Nanobody substitutions against an actinomycete DUF952 domain-containing protein

The binder covered a short helix on this DUF952 domain-containing protein from Actinomycetes, along with the loops beside it. The surface mixed small alanines and aromatic rings with charged arginines and glutamates. All structures and binding outcomes here came from computation, not experiment.

Target sequence: MSDPILHLTQRYQWDAARAQGVYEISTRGRTLQQEGFIHCSTRTQLPRTAAAFYADLDDLVVLVVDPDRLAVPVRYEAAEPGGEEFPHVYGPIPVEAVVGVEPWR

Starting nanobody: QVQLQESGGGLVQPGGSLRLSCAASGRTSNTYGTSWFRQAPGKEREFVAVASRSGDITFYADSVQGRFTVSRDDAKNTVYLQMNSLKPEDTAVYYCAIGDKGRPADYYAYWGQGTQVTVSA

Modelled complex:
Amino acid sequence: MSDPILHLTQRYQWDAARAQGVYEISTRGRTLQQEGFIHCSTRTQLPRTAAAFYADLDDLVVLVVDPDRLAVPVRYEAAEPGGEEFPHVYGPIPVEAVVGVEPWR
Amino acid sequence: QVQLQESGGGLVQPGGSLRLSCAASGRTSNTYGTSWFRQAPGKEREFVAVASRSGDITFYADSVQGRFTVSRDDAKNTVYLQMNSLKPEDTAVYYCAIGDKGRPADYYAYWGQGTQVTVSA
Repeated sequence: MSDPILHLTQRYQWDAARAQGVYEISTRGRTLQQEGFIHCSTRTQLPRTAAAFYADLDDLVVLVVDPDRLAVPVRYEAAEPGGEEFPHVYGPIPVEAVVGVEPWR
Repeated sequence: QVQLQESGGGLVQPGGSLRLSCAASGRTSNTYGTSWFRQAPGKEREFVAVASRSGDITFYADSVQGRFTVSRDDAKNTVYLQMNSLKPEDTAVYYCAIGDKGRPADYYAYWGQGTQVTVSA
């Protein structure tokens, strides 16, 4: 398995995805269609992303995604030239690609 | 619509301390937590520390863990970076930045102008 990529989301978003078979939510409930990709993190990036962008939300979970199970590109991109690159998933994440779900504190 | 102003930089000897301030003004109701970055000459900008919007959750780069502390004063809409045990490699321009809730979690919509910190041997 390639190194997993992580996606922080609210539990209810994951519960809905399990019922539908695919996960299509990006940052804080913005959809894949709205954003064009699903924003993800490496394990070392995740705590700072959570502190900076998710601290006001409760009941967060971390989706552990196996990139080898994706049918779509993963691109490591920065929001601006010279910025830090984050993994972006350019399409839906099938629930079968989520190989773990961890509670976020 | 949000303006950030850093202050508190200066020249300090190794082992010394400085406290930086990041004061926010304007329409701050739709912003996220405050992150500190730094950039040394000829190097890429690097993450230093972050405080959540409320100040309850913090995170630090490995290189500053245990030496720097970030905190927030809600009444003043200001985030502080307390820098202790300063080393020459901490020499950089320090910037604060805040994300906007309408953008991805890797986008900082607002940046301050920076404050110079110089740690001279």

Numbering runs sequentially along each chain, not by an antibody scheme. Substitutions always refer to the binder, and target residues are labelled as such. At the start, CDR1 and CDR2 lay along the target helix at P47 to F53, CDR3 reached toward target T27, E35 and H39, and framework R45 formed a salt bridge with target E80. Each step was made on the baseline, the best design up to that point.

Step 1 scored the S52L, G102K, Y108F variant; the predicted verdict was strongly detrimental. Originally, CDR2 S52 grazed target A51 and A55, CDR3 G102 grazed target R30, and CDR3 Y108 rested on target F53. The variant could not be placed reliably, so added bulk, added charge and the missing hydroxyl all remained suspects.

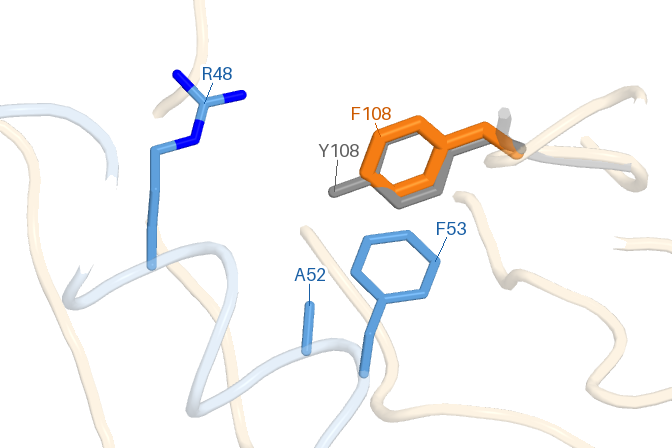
Y108F laid onto the earlier pose near target R48, A52 and F53, with the old side chain gray, the new one orange and target residues blue. Only one of the repeated predictions is pictured each time, with dashes for its possible hydrogen bonds; a bond that most other predictions lack is treated as absent in the text.

Step 2 introduced D56R, D106G and Y107T, and predicted binding improved. CDR2 position 56 made no lasting contact either way. In CDR3, G106 gave up the aspartate's contacts with target H39, F86 and H88, and T107 lost the tyrosine's contact with target A79. Hydrogen bonds from Y32 to target R28 and from A105 to target T27 also went. However, P104 now met target R30, and A105 nestled against target T27 and Y54. Smaller side chains may have let the loop settle better. All three were carried forward.

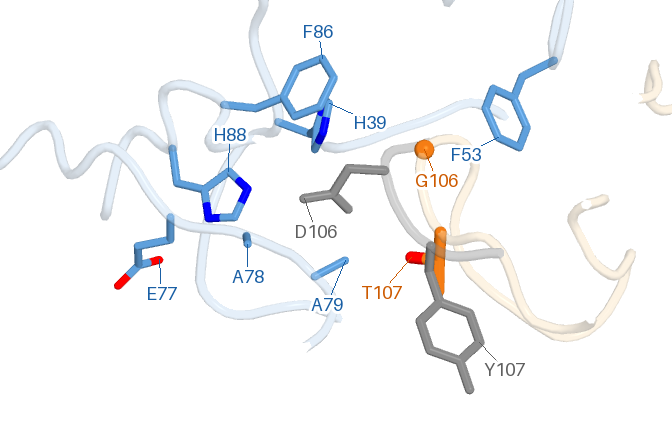
D106G and Y107T near target H39, F53, A79, F86 and H88.

With I57T, T107R and Y108T in place in step 3, predicted binding fell sharply. CDR2 I57 had covered target A51 and A55, while T107 brushed target F53 and Y108 leaned on it. No dependable pose emerged. Losing the ring at 108 was one possible cause among the three.

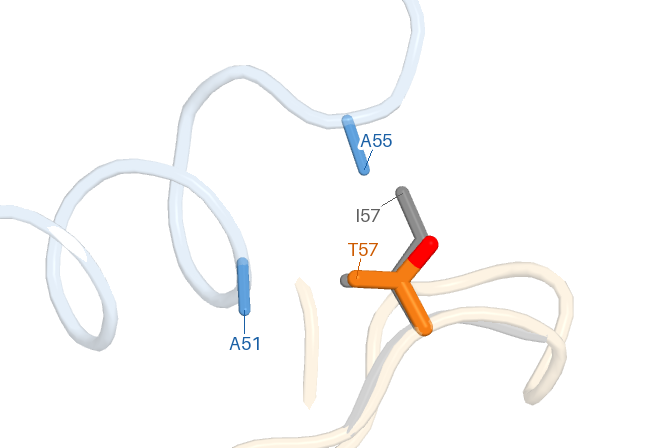
I57T laid onto the earlier pose beside target A51 and A55.

Step 4 scored Y32D, S35T and Y108S; the combination was predicted to be highly detrimental. CDR1 S35 had only skimmed target A52, but Y32 and Y108 both lay against target F53. Small polar replacements would strip that hydrophobic ring of cover, which might explain why the model found no convincing pose.

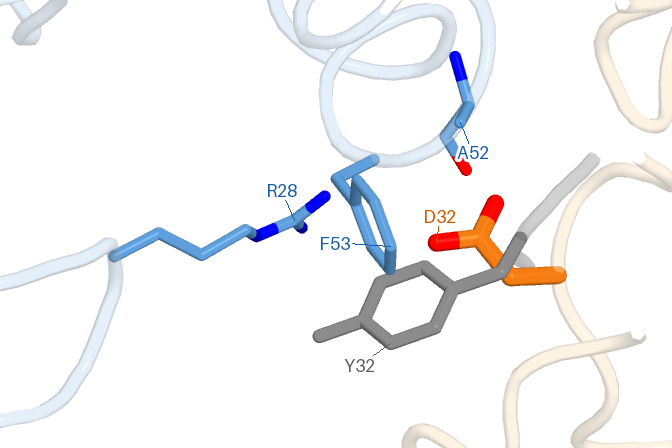
Y32D laid onto the earlier pose near target R28, A52 and F53.

Introducing T31V and I57T in step 5 brought an improvement in predicted binding. CDR1 V31 dropped the threonine's contact with target D56. T57 kept target A51 but left A55, and A105 gained target R28. The contacts offered no clear explanation or way to divide the credit, though I57T alone now seemed an unlikely cause of the fall in step 3. Both joined the baseline.

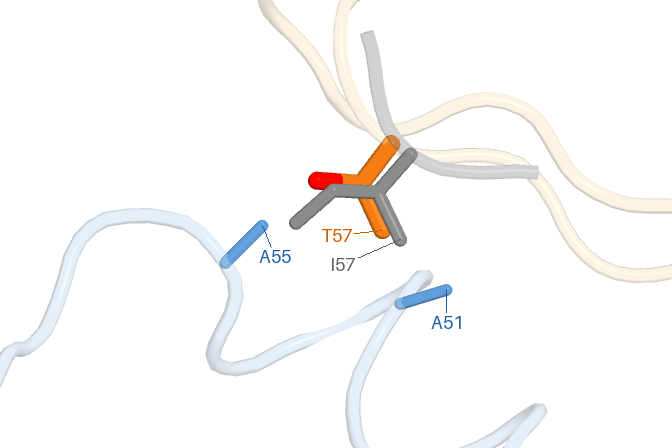
I57T beside target A51 and A55.

With Y32V and G33R in step 6, modelled binding fell steeply. Y32 had lain against target R28 and F53, and G33 in CDR1 had made a backbone-to-backbone hydrogen bond with target A52. The variant's placement was uncertain. Such a close backbone approach probably left little room for arginine, although the lost ring could also have mattered.

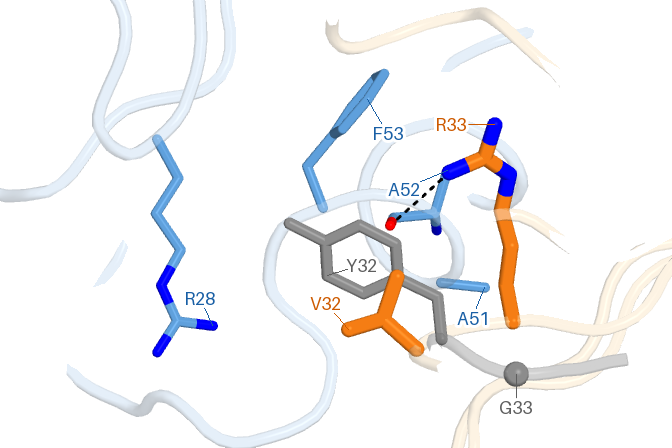
G33R and Y32V near target R28, A51, A52 and F53.

Step 7 scored F59S, P104F and A105Q; the computed verdict was strongly detrimental. CDR2 S59 still touched target P47 and R48. F104 left target R30, kept E35 and reached T27, F37 and H39, while Q105 lost target R28 but hydrogen-bonded to Y54. The new contacts brought no net benefit, perhaps because the larger residues strained CDR3.

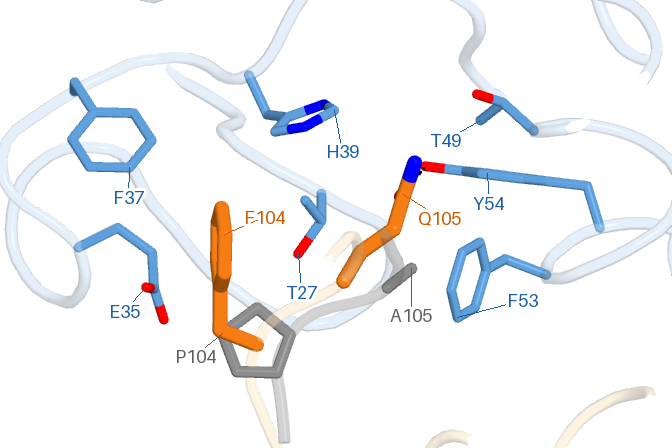
A105Q and P104F among target T27, E35, F37, H39, F53 and Y54.

Step 8 introduced F59Y, G106S and T107L, giving a large decline in expected binding. F59 had rested on target P47 and R48, and G106 and T107 had just brushed target F53. Every side chain grew, so crowding was plausible, but without a trustworthy pose it could not be located.

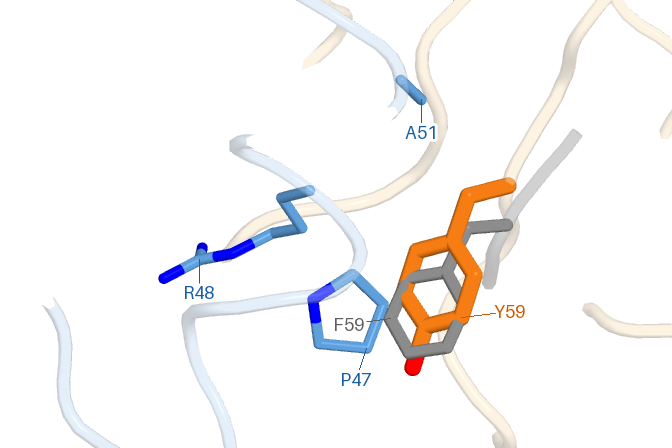
F59Y near target P47, R48 and A51.

With G33Y and Y108R in step 9, predicted binding dropped heavily. The pair put a bulky ring at the backbone contact with target A52 and replaced the ring beside target F53 with a flexible cation. Either could have accounted for the lack of a settled pose.

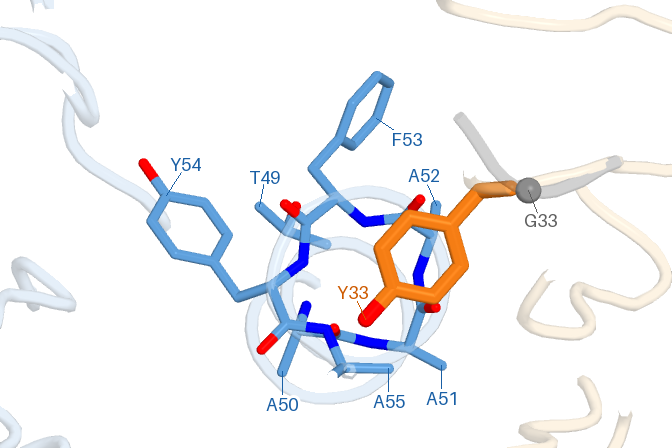
G33Y laid onto the earlier pose along target T49 to A55.

Step 10 scored A105P alone; it was predicted to be very detrimental. Proline touched the same target residues as alanine, T27, R28, F53 and Y54, while CDR2 V50 lost target R48. That modest change hardly explained the size of the drop. Proline restricts the backbone and removes its amide hydrogen, which may have suited this loop poorly.

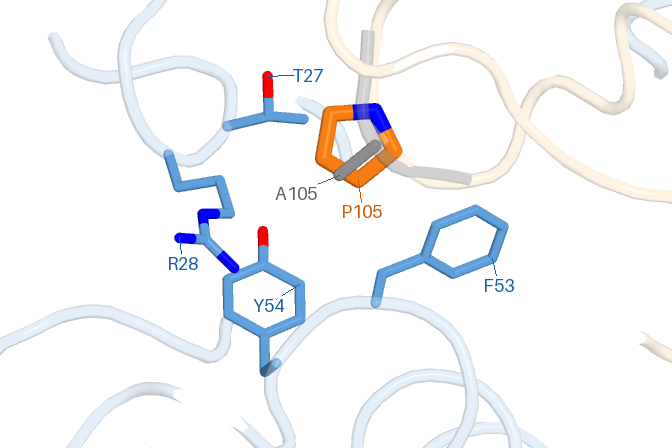
A105P among target T27, R28, F53 and Y54.

Introducing F59E in step 11 gave an improvement in modelled binding. Glutamate lay against target P47 and R48, just as phenylalanine had. A negative charge near the arginine was a reasonable explanation, although no salt bridge was seen. E59 entered the baseline.

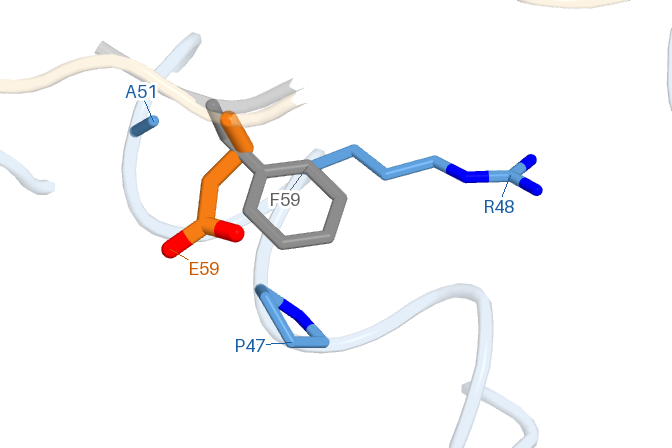
F59E near target P47, R48 and A51.

With A105G and G106W in step 12, computed binding fell a long way. G105 only skimmed target T27, R30 and E35, giving up the alanine's snug seat. W106 reached target T27, H39, C40, T49, F53 and F86 and hydrogen-bonded to Y54, but G102 lost a backbone hydrogen bond to target R30. The tryptophan may have gained its contacts by displacing the loop.

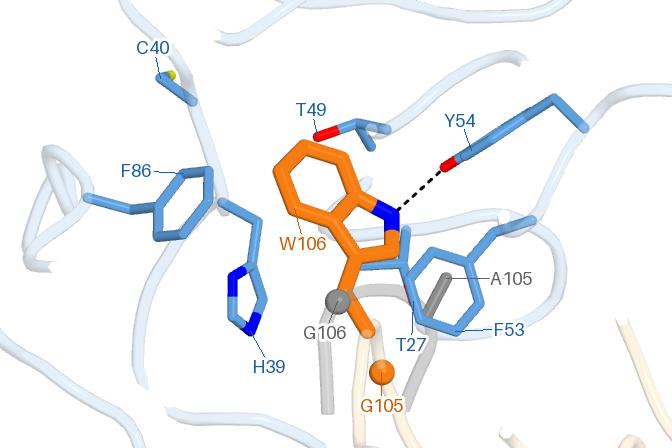
G106W and A105G among target T27, H39, C40, T49, F53, Y54 and F86.

Step 13 scored Y108L; the predicted verdict was detrimental. Leucine still met target F53, but V50 lost target A51 and E59 lost target R48. This suggested that tyrosine helped seat the wider interface in a way that a branched hydrophobic side chain could not.

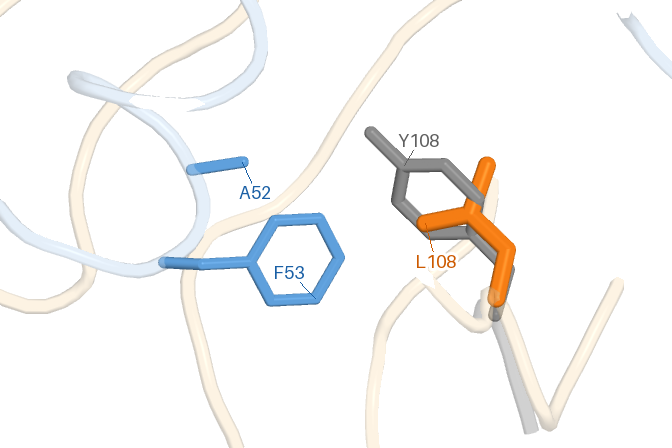
Y108L beside target A52 and F53.

Step 14 introduced R103T, and expected binding declined. This CDR3 arginine had made only glancing contact with target R30, and threonine made none that persisted. So small a difference did not explain the result; an effect on loop shape was possible.

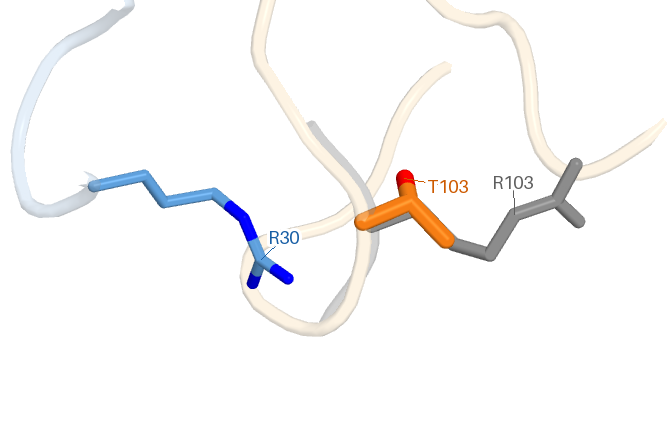
R103T near target R30.

With Y32P, T57G and G106T in step 15, predicted binding fell markedly. P32 kept target F53 but traded R28 for D56, G57 scarcely reached target A51, and T106 met target H39. Binder S54 gained a hydrogen bond to the backbone of target A55, and binder R56 a salt bridge with target D58, while G102 lost its bond to target R30. The gains around CDR2 apparently did not offset the losses.

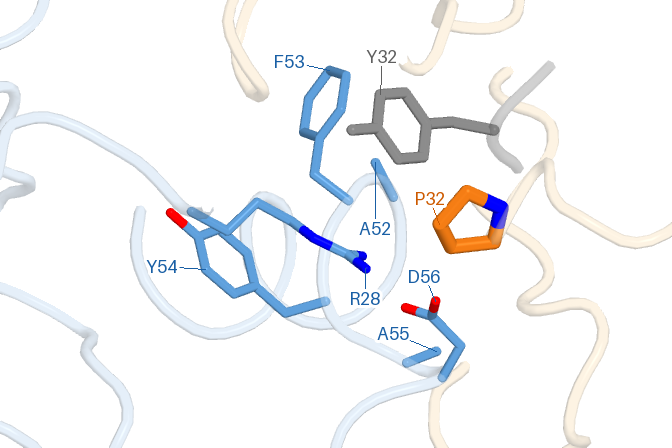
Y32P near target R28, A52, F53 and D56.

Step 16 scored Y32W, T57Y and E59F; the modelled verdict was strongly detrimental. W32 retained target R28 and F53, Y57 moved off target A51 toward target A55 and R105, and F59 retained target P47 and R48. Undoing the favorable glutamate probably contributed, and the larger rings may have added to the cost.

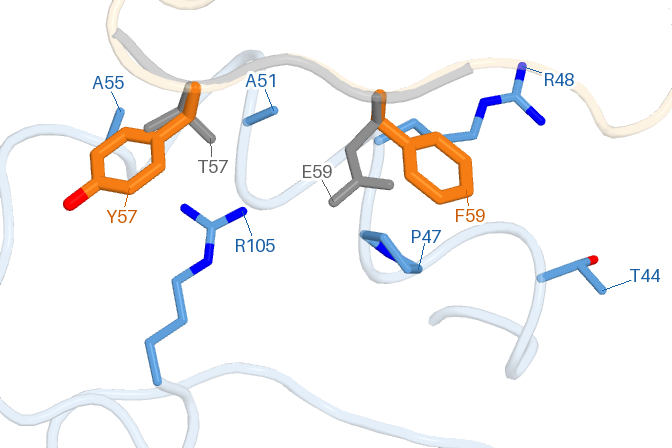
E59F and T57Y near target P47, R48, A51, A55 and R105.

Introducing Y32F, G99M and Y108R in step 17 brought a large decline in predicted binding. All three positions had bordered target F53, CDR3 G99 only lightly. The pose became unreliable. Methionine's bulk or the missing ring at 108 seemed likelier causes than the conservative Y32F, but none was isolated.

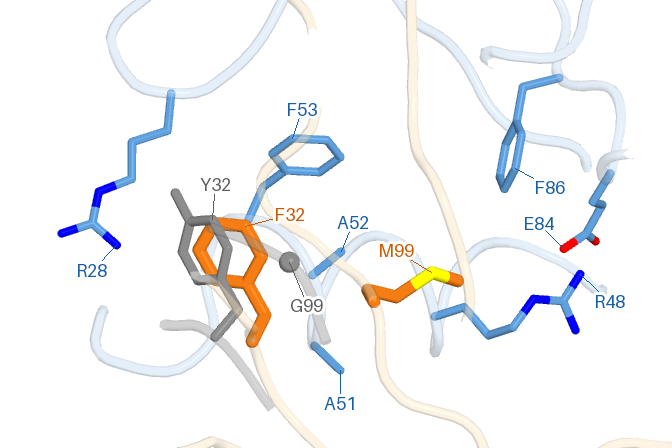
Y32F and G99M near target R28, R48, A52 and F53.

With G33D and T107I in step 18, computed binding fell sharply. G33 had bonded to the backbone of target A52, and T107 had grazed target F53 and A79. No credible pose was found. As with arginine and tyrosine, a side chain at 33 may not have fitted, though each had come with another substitution.

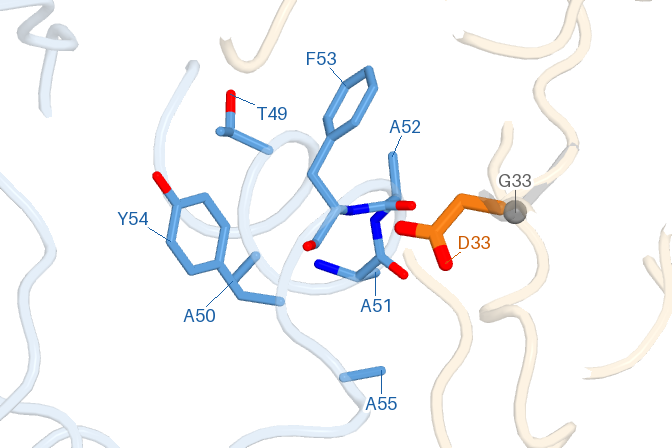
G33D laid onto the earlier pose along target T49 to A55.

The best design overall was the baseline from step 11, carrying T31V, D56R, I57T, F59E, D106G and Y107T. It had a confidently modelled interface and was predicted to bind far better than the start.

Final nanobody: QVQLQESGGGLVQPGGSLRLSCAASGRTSNVYGTSWFRQAPGKEREFVAVASRSGRTTEYADSVQGRFTVSRDDAKNTVYLQMNSLKPEDTAVYYCAIGDKGRPAGTYAYWGQGTQVTVSA

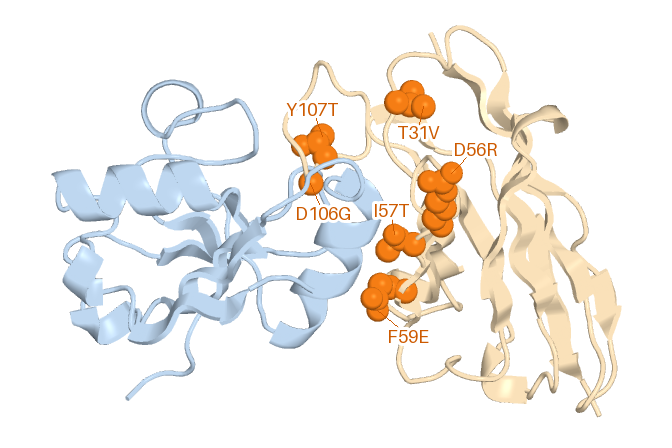
The whole final complex, with the target pale blue, the binder pale orange and side chains that differ from the start as orange spheres.

The predictions favored a close fit around target A52 and F53: glycine at binder 33 for the backbone hydrogen bond, and tyrosines at 32 and 108 against F53. Along the helix, the preferred design used hydrophobic F47 and V50, a modest threonine at 57, and acidic E59 beside target R48, while binder R45 paired with target E80. In CDR3, it kept G102 bonded to target R30, arginine at 103, proline at 104, and a small alanine at 105 among target T27, R28, F53 and Y54, followed by compact G106 and T107.

Single substitutions supported glutamate over phenylalanine at 59 and argued against proline at 105, leucine at 108 and threonine at 103. Combined substitutions, less decisively, argued against any side chain at 33, loss of the ring at 32, and extra bulk at 104 to 107, even where that bulk added contacts.